The starting design was a small helical binder of 67 residues, directed at the immunity protein Imm1 from Amycolatopsis (possibly a single domain of it). Every structure and outcome here was computed, and none rests on a binding measurement.

Target: MIEAWYDGNASGATTVTTAADLDRVLDVVAAMDGPTLAELYTDGDPEKSWLEIGLHGERASLRYVGDDAPNGAHSKGGTFPLPEHGEVLYYFMNNPREYPHDAEIPADLARQAAHDFLTSGGQRPSGVNWTEQDGPL

Starting design: MSEELTPRQRDGLMMIFIDLLKEEARELGYKGFNQVELEVKLRKARTLDELEEIVEEARKEFEEANQ

On the binder's first helix, P7 rested against target W5 and M93, R8 hydrogen-bonded to target M93 and N95, and D11 paired with target R97. On its second helix, V36 and V40 covered target strand and loop residues, while E39, R43 and K44 formed salt bridges. Between the helices, binder F33 held target L137. Both chains have an E39, so I specify which is meant. Each mutant was made from the template, meaning the best design up to that point, and compared with it.

## Mutant 1: R43K

R43K was expected to give a stronger binder and became the template. The binder's arginine had bridged to target E39 and E52, but it also lay near the positive target residues R63 and R97. Lysine kept the target E39 bridge, the hydrogen bond to Y41 and the packing against Y41, P46 and W50. It gave up E52 but was no longer close to R63, so its more compact charge may have suited this crowded mix of acids and bases.

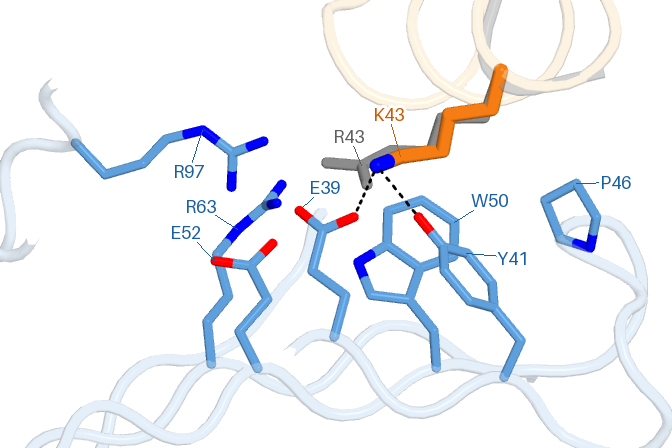
R43K among target E39, Y41, W50, E52, R63 and R97, with the old side chain gray, the new one orange and target residues blue. Throughout, dashed lines are the polar contacts of just the one model drawn; the discussion ignores those that don't recur across predictions.

## Mutant 2: V36L/V40F

V36L/V40F was computed to be highly unfavorable. Binder V36 had touched target V65 and N71, and V40 had nestled against P46, E47 and W50. The mutant could not be placed reliably, leaving no new contacts to interpret. Extra bulk on this helix face is a plausible cause, though either mutation could have been responsible.

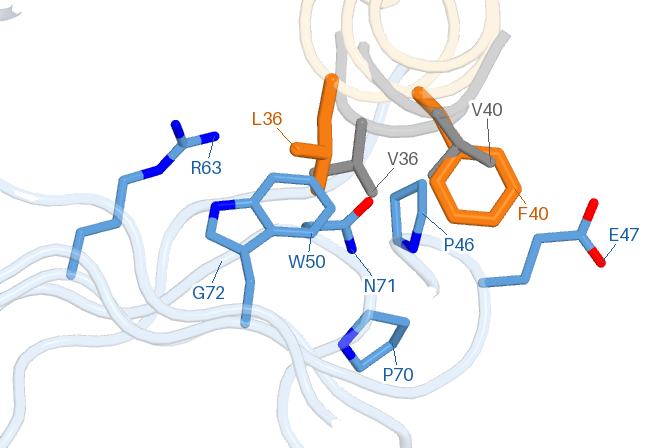
V36L/V40F with target P46, E47, W50, P70 and N71.

## Mutant 3: N34E/K43R

With N34E/K43R, a much weaker binder was expected. Binder residue 34 touched target P136 as either asparagine or glutamate. Arginine at 43 recovered its bridge to target E52, along with its proximity to R63. That reversal of mutant 1 probably contributed, although the new loop charge may also have mattered.

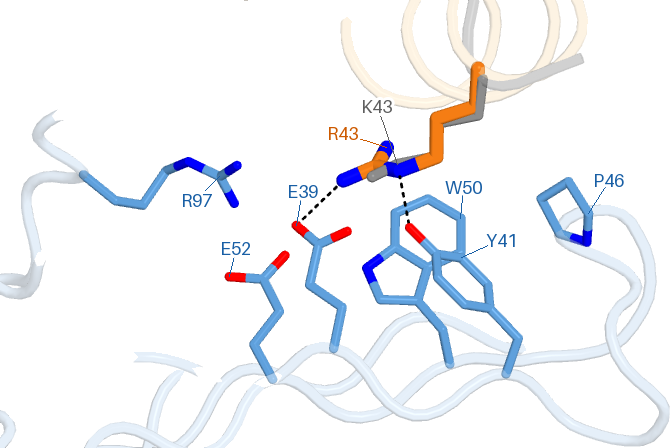
K43R with target E39, Y41, W50, E52 and R97.

## Mutant 4: M14G/V36W

The M14G/V36W pair was computed to be strongly unfavorable. Tryptophan spread across target W50, V65, G66, D67 and P70, but left N71, and binder V40 lost its contact with W50. Glycine removed a faint touch on target R97 and, being flexible, may have loosened the first helix. Broader contact at 36 did not make this a better design.

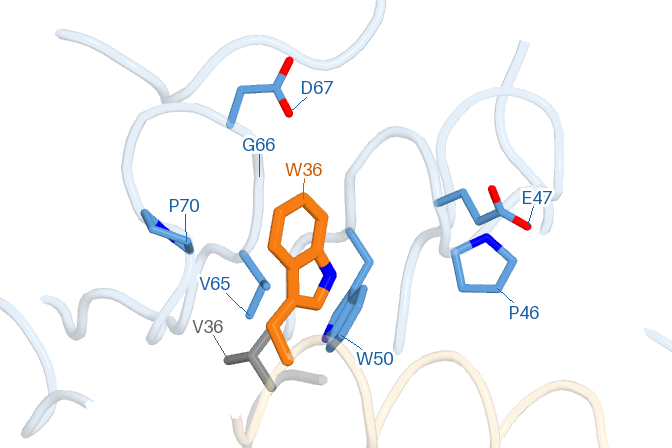
V36W with target W50, V65, G66, D67 and P70.

## Mutant 5: D11S/E39D

D11S/E39D was expected to be a far weaker binder. Serine hydrogen-bonded to target N95 and the F92 backbone and removed a like-charge approach to target E39, but it forfeited the salt bridge to R97. The shorter aspartate at binder 39 only grazed target W50 and R63. Losing the bridges to both target arginines likely outweighed the new contacts.

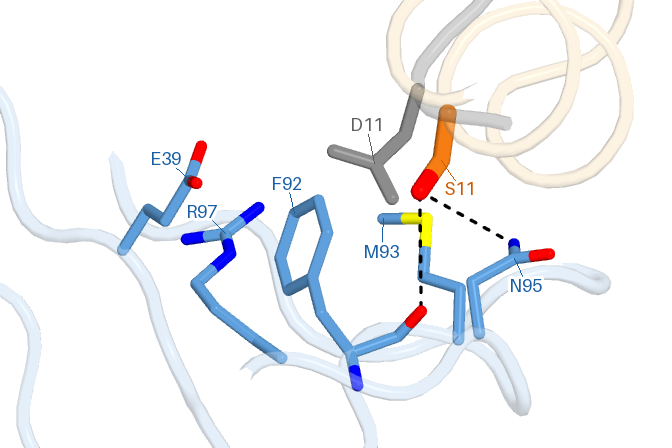
D11S with target E39, F92, M93, N95 and R97.

## Mutant 6: D11M/M15Y/E39M

D11M/M15Y/E39M was computed to be very unfavorable, and its position on the target was uncertain. Methionines replaced the binder acids that had paired with target R97 and R63, while tyrosine replaced the methionine lying against R97. Uncharged side chains cannot form those salt bridges, which offers a likely explanation without singling out one mutation.

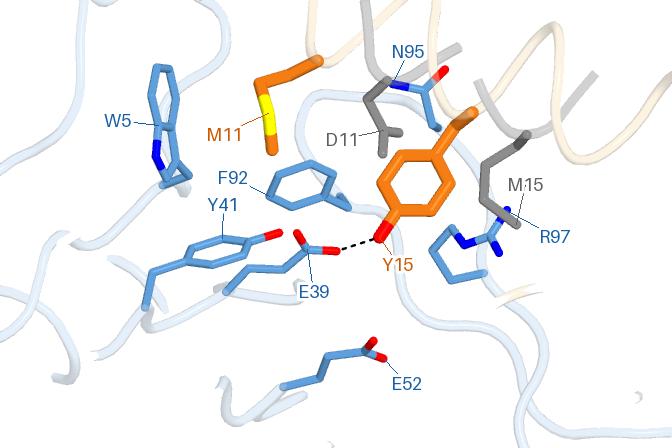
D11M/M15Y with target E39, F92, N95 and R97.

## Mutant 7: R10S

R10S was computed to be essentially neutral, so the template stayed. Binder R10 had only brushed target W5, and serine made no lasting contact. The long, charged side chain apparently contributed little in this template.

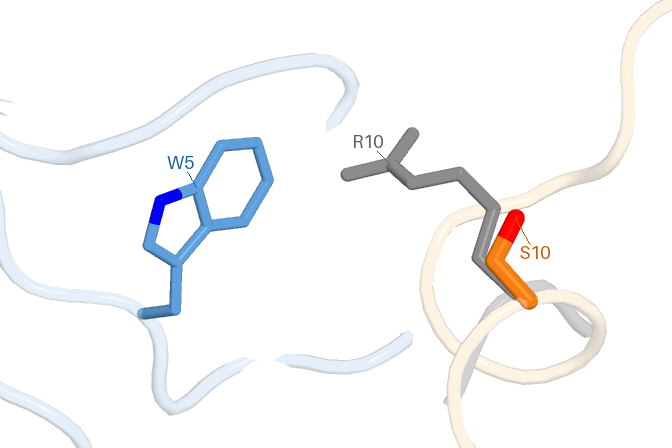
R10S beside target W5.

## Mutant 8: P7L/R8K/K43N

A much weaker binder was expected from P7L/R8K/K43N. Leucine kept proline's contacts with target W5 and M93, but lysine at 8 lacked the hydrogen bonds to M93 and N95. Asparagine at 43 retained only the bond to target Y41, losing the salt bridge and the packing, and binder V40 came away from target E47. Both helices thus lost contacts, so the cost cannot be assigned to one site.

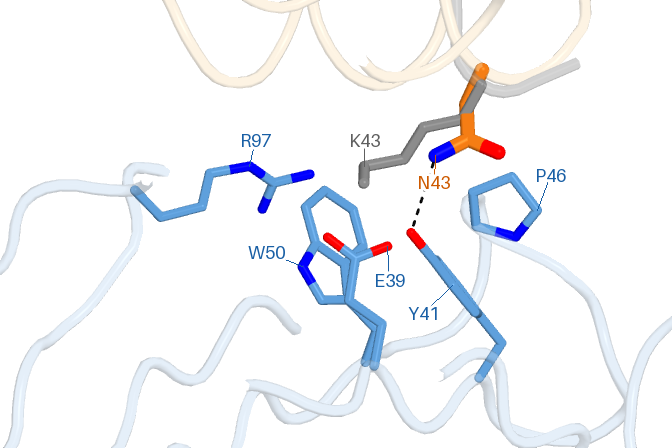
K43N with target E39, Y41, P46, W50 and R97.

## Mutant 9: G12Q/A58V

G12Q/A58V was computed to be favorable, and both mutations entered the template. Binder residue 12 merely skimmed target N95 before and after, and residue 58, on the third helix, stayed off the interface. Elsewhere, binder P7 gained contact with target G8 and A10, and binder R8 made a backbone hydrogen bond with target G8, while V36 left target V65. Glutamine favors helices more than glycine does, so a steadier first helix is possible, but the mutated residues' own contacts did not explain the gain.

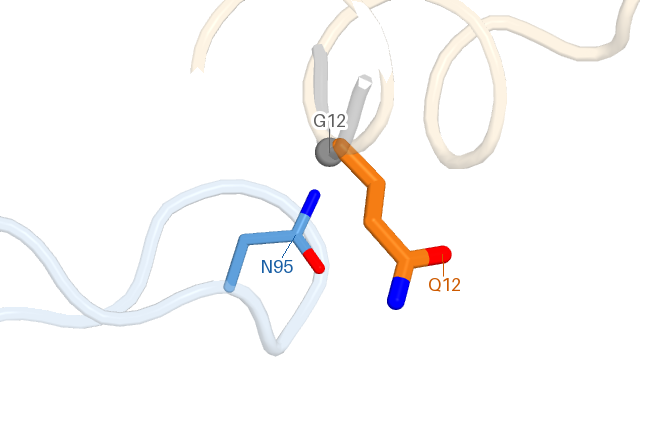
G12Q beside target N95.

## Mutant 10: R8P

R8P was expected to bind about as well as the template and was not carried forward. Proline still lay against target G8 and M93 and kept the backbone hydrogen bond to N95. The hydrogen bonds to target G8 and M93 disappeared, as did binder P7's contacts with target G8 and A10. Proline is often tolerated near the start of a helix, which may have offset those losses.

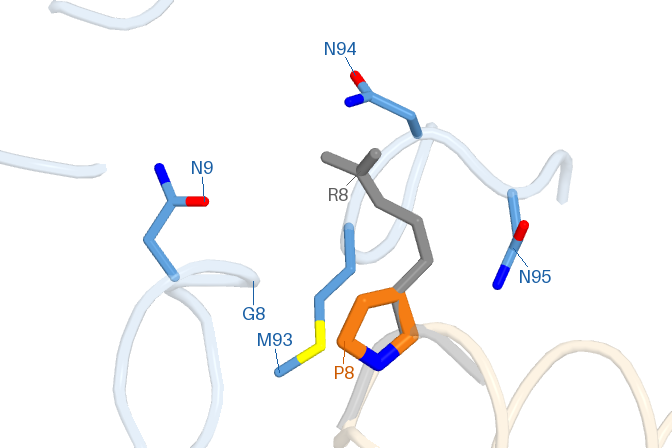
R8P with target G8, N9, M93, N94 and N95.

## Mutant 11: R26W/K43R

R26W/K43R was computed to be unfavorable. Binder R26 had lain against target L137, whereas tryptophan found no consistent partner despite its large hydrophobic surface. Arginine at 43 again reached target E52 and approached R63. Either change could have hurt, and the result agreed with a preference for lysine at 43.

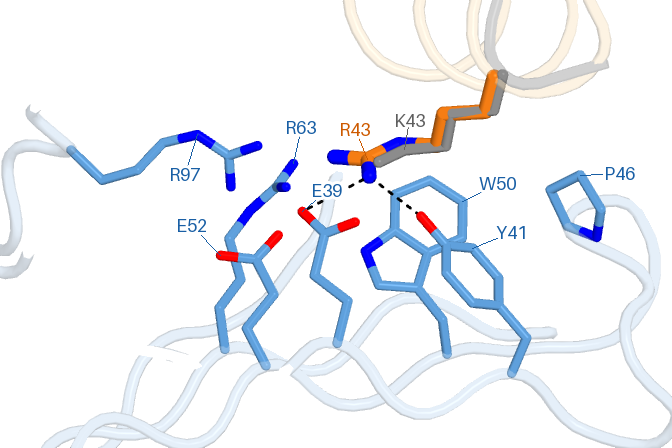
K43R with target E39, Y41, E52, R63 and R97.

## Mutant 12: Q12L/V36I

Q12L/V36I was expected to be a weaker binder. Leucine made fuller contact with target N95, and isoleucine exchanged target P70 for V65 while keeping N71. Binder R8 gained a hydrogen bond to target N95, but the contacts with target G8 and A10 acquired in mutant 9 were lost. That may have mattered, although R8P had shed them without a clear penalty.

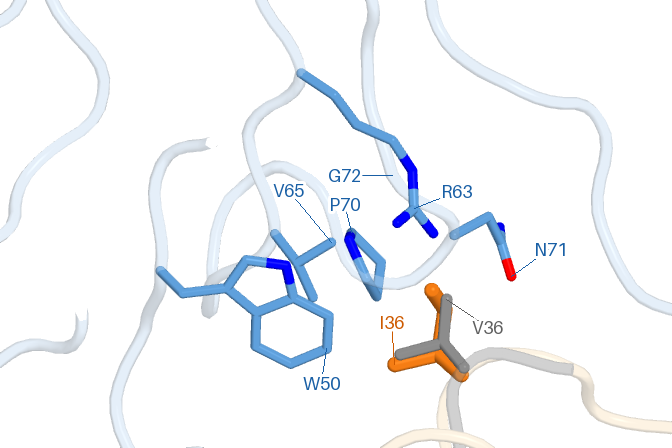
V36I with target W50, V65, P70 and N71.

## Mutant 13: T6S/R10F/R46K

The combination T6S/R10F/R46K was computed to be unfavorable. Binder residue 6 remained marginal beside target G8. Binder R10, which in this template leaned on target W5, and R46, which grazed it, both gave way to residues without stable target contacts. Uncovering W5 may have cost more than was gained when binder N34 hydrogen-bonded to target N71 and V36 returned to V65.

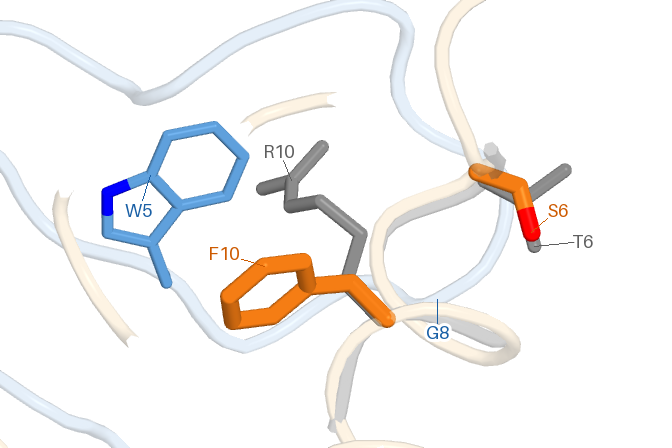
T6S/R10F with target W5 and G8.

## Mutant 14: Q12G/N34S/K43R

For Q12G/N34S/K43R, the expectation was a far weaker binder. Glycine still skimmed target N95, serine lost asparagine's contact with P136, and arginine again sat near both E52 and R63. Binder R10 also left target W5. Since this mutant undid parts of both earlier improvements, it said little about serine at 34 itself.

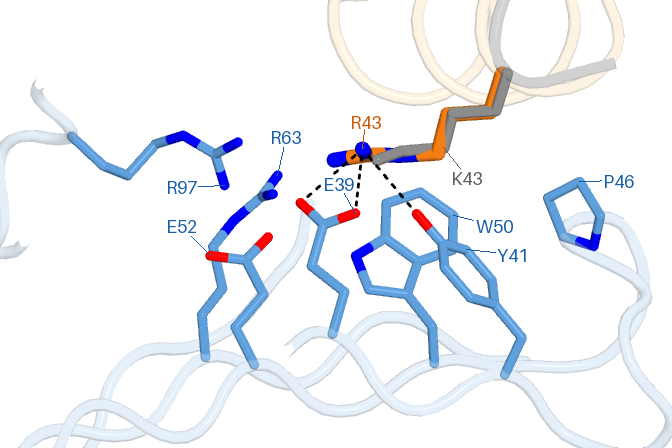
K43R with target E39, W50, E52, R63 and R97.

## Mutant 15: R10G/V40W

R10G/V40W was computed to be heavily unfavorable. Tryptophan touched target P46 and E47 but missed W50, which valine had reached. Glycine at 10 lost target W5, and binder P7 and R8 separated from target G8. A poorly fitting ring at 40 and a more flexible first helix were both plausible causes.

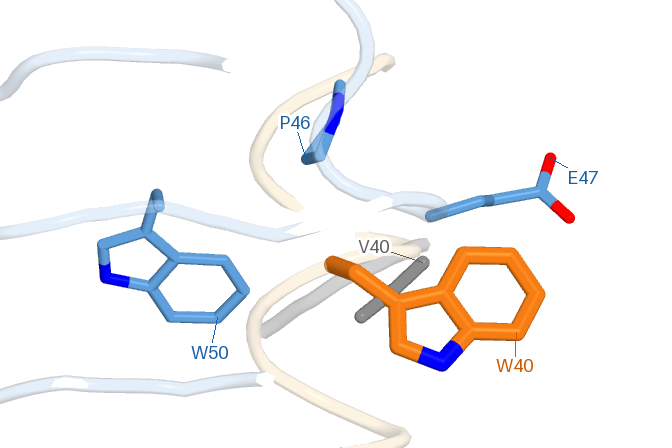
V40W with target P46, E47 and W50.

## Mutant 16: K22Y/N34S/Q35E

K22Y/N34S/Q35E was expected to be a stronger binder and became the template. Tyrosine took over lysine's contact with target L137, serine maintained contact with P136, and residue 35 stayed clear of the target. Binder G32 gained a backbone hydrogen bond with L137, although R10 left target W5 and V36 left P70. An aromatic ring may have cradled the leucine better and helped seat the binder's loop, but none of these mutations was tested alone.

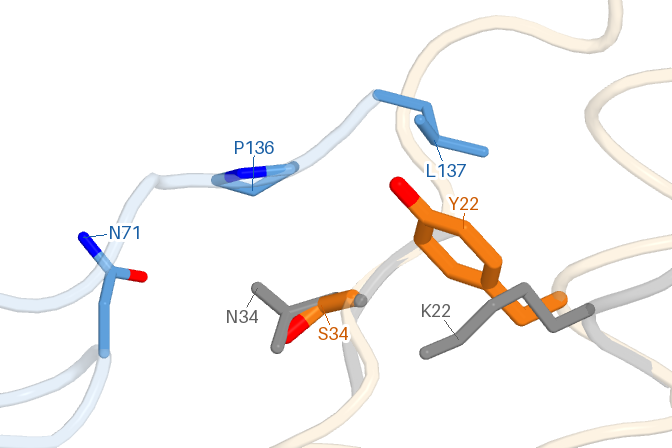
N34S and K22Y with target N71, P136 and L137.

## Mutant 17: A25R/E39T

A25R/E39T was computed to be sharply unfavorable, leaving the template unchanged. Arginine at 25 only brushed target P136 and L137. Threonine at 39 still touched target W50 and avoided the like charge of E52, but could not bridge to R63. Binder R8 lost its backbone bond to target N95 and M15 left R97, though Q12 gained a bond to N95. The missing salt bridge was the likeliest cause.

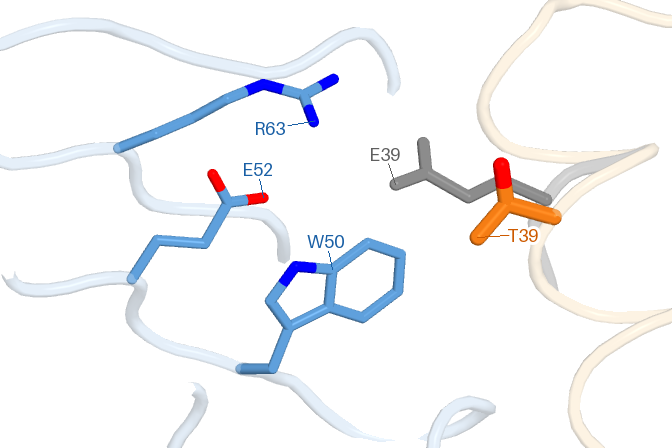
E39T with target W50, E52 and R63.

## The final design

The best design was mutant 16, carrying G12Q/K22Y/N34S/Q35E/R43K/A58V. It had a confidently modelled interface and was expected to be a much stronger binder than the start.

Final design: MSEELTPRQRDQLMMIFIDLLYEEARELGYKGFSEVELEVKLKKARTLDELEEIVEEVRKEFEEANQ

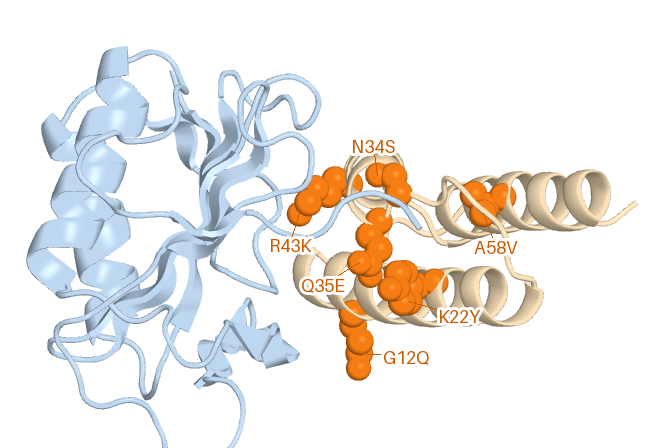
The whole final complex, with the target pale blue, the binder pale orange and side chains that differ from the start as orange spheres.

The predictions favored an acid at binder 11 facing target R97 and a glutamate at binder 39 facing R63. Every mutant that replaced either did much worse, though always alongside other changes. At binder 43, lysine was preferred over arginine in a direct comparison, plausibly because it reached target E39, Y41 and W50 without crowding R63. Binder K44 supplied a further bridge to target E47 but was never varied.

Around those charges, the models favored small valines at binder 36 and 40, a helix-friendly glutamine at 12, and P7 against target W5 and M93. Binder 8 accepted arginine or proline, both retaining the backbone bond to target N95. Target L137 was held by the nonpolar surfaces of binder Y22, R26 and F33 and by backbone bonds from G32 and F33. On this evidence, the changes to avoid are shortening or neutralizing the interface acids, enlarging the valines, and putting glycine into the first helix.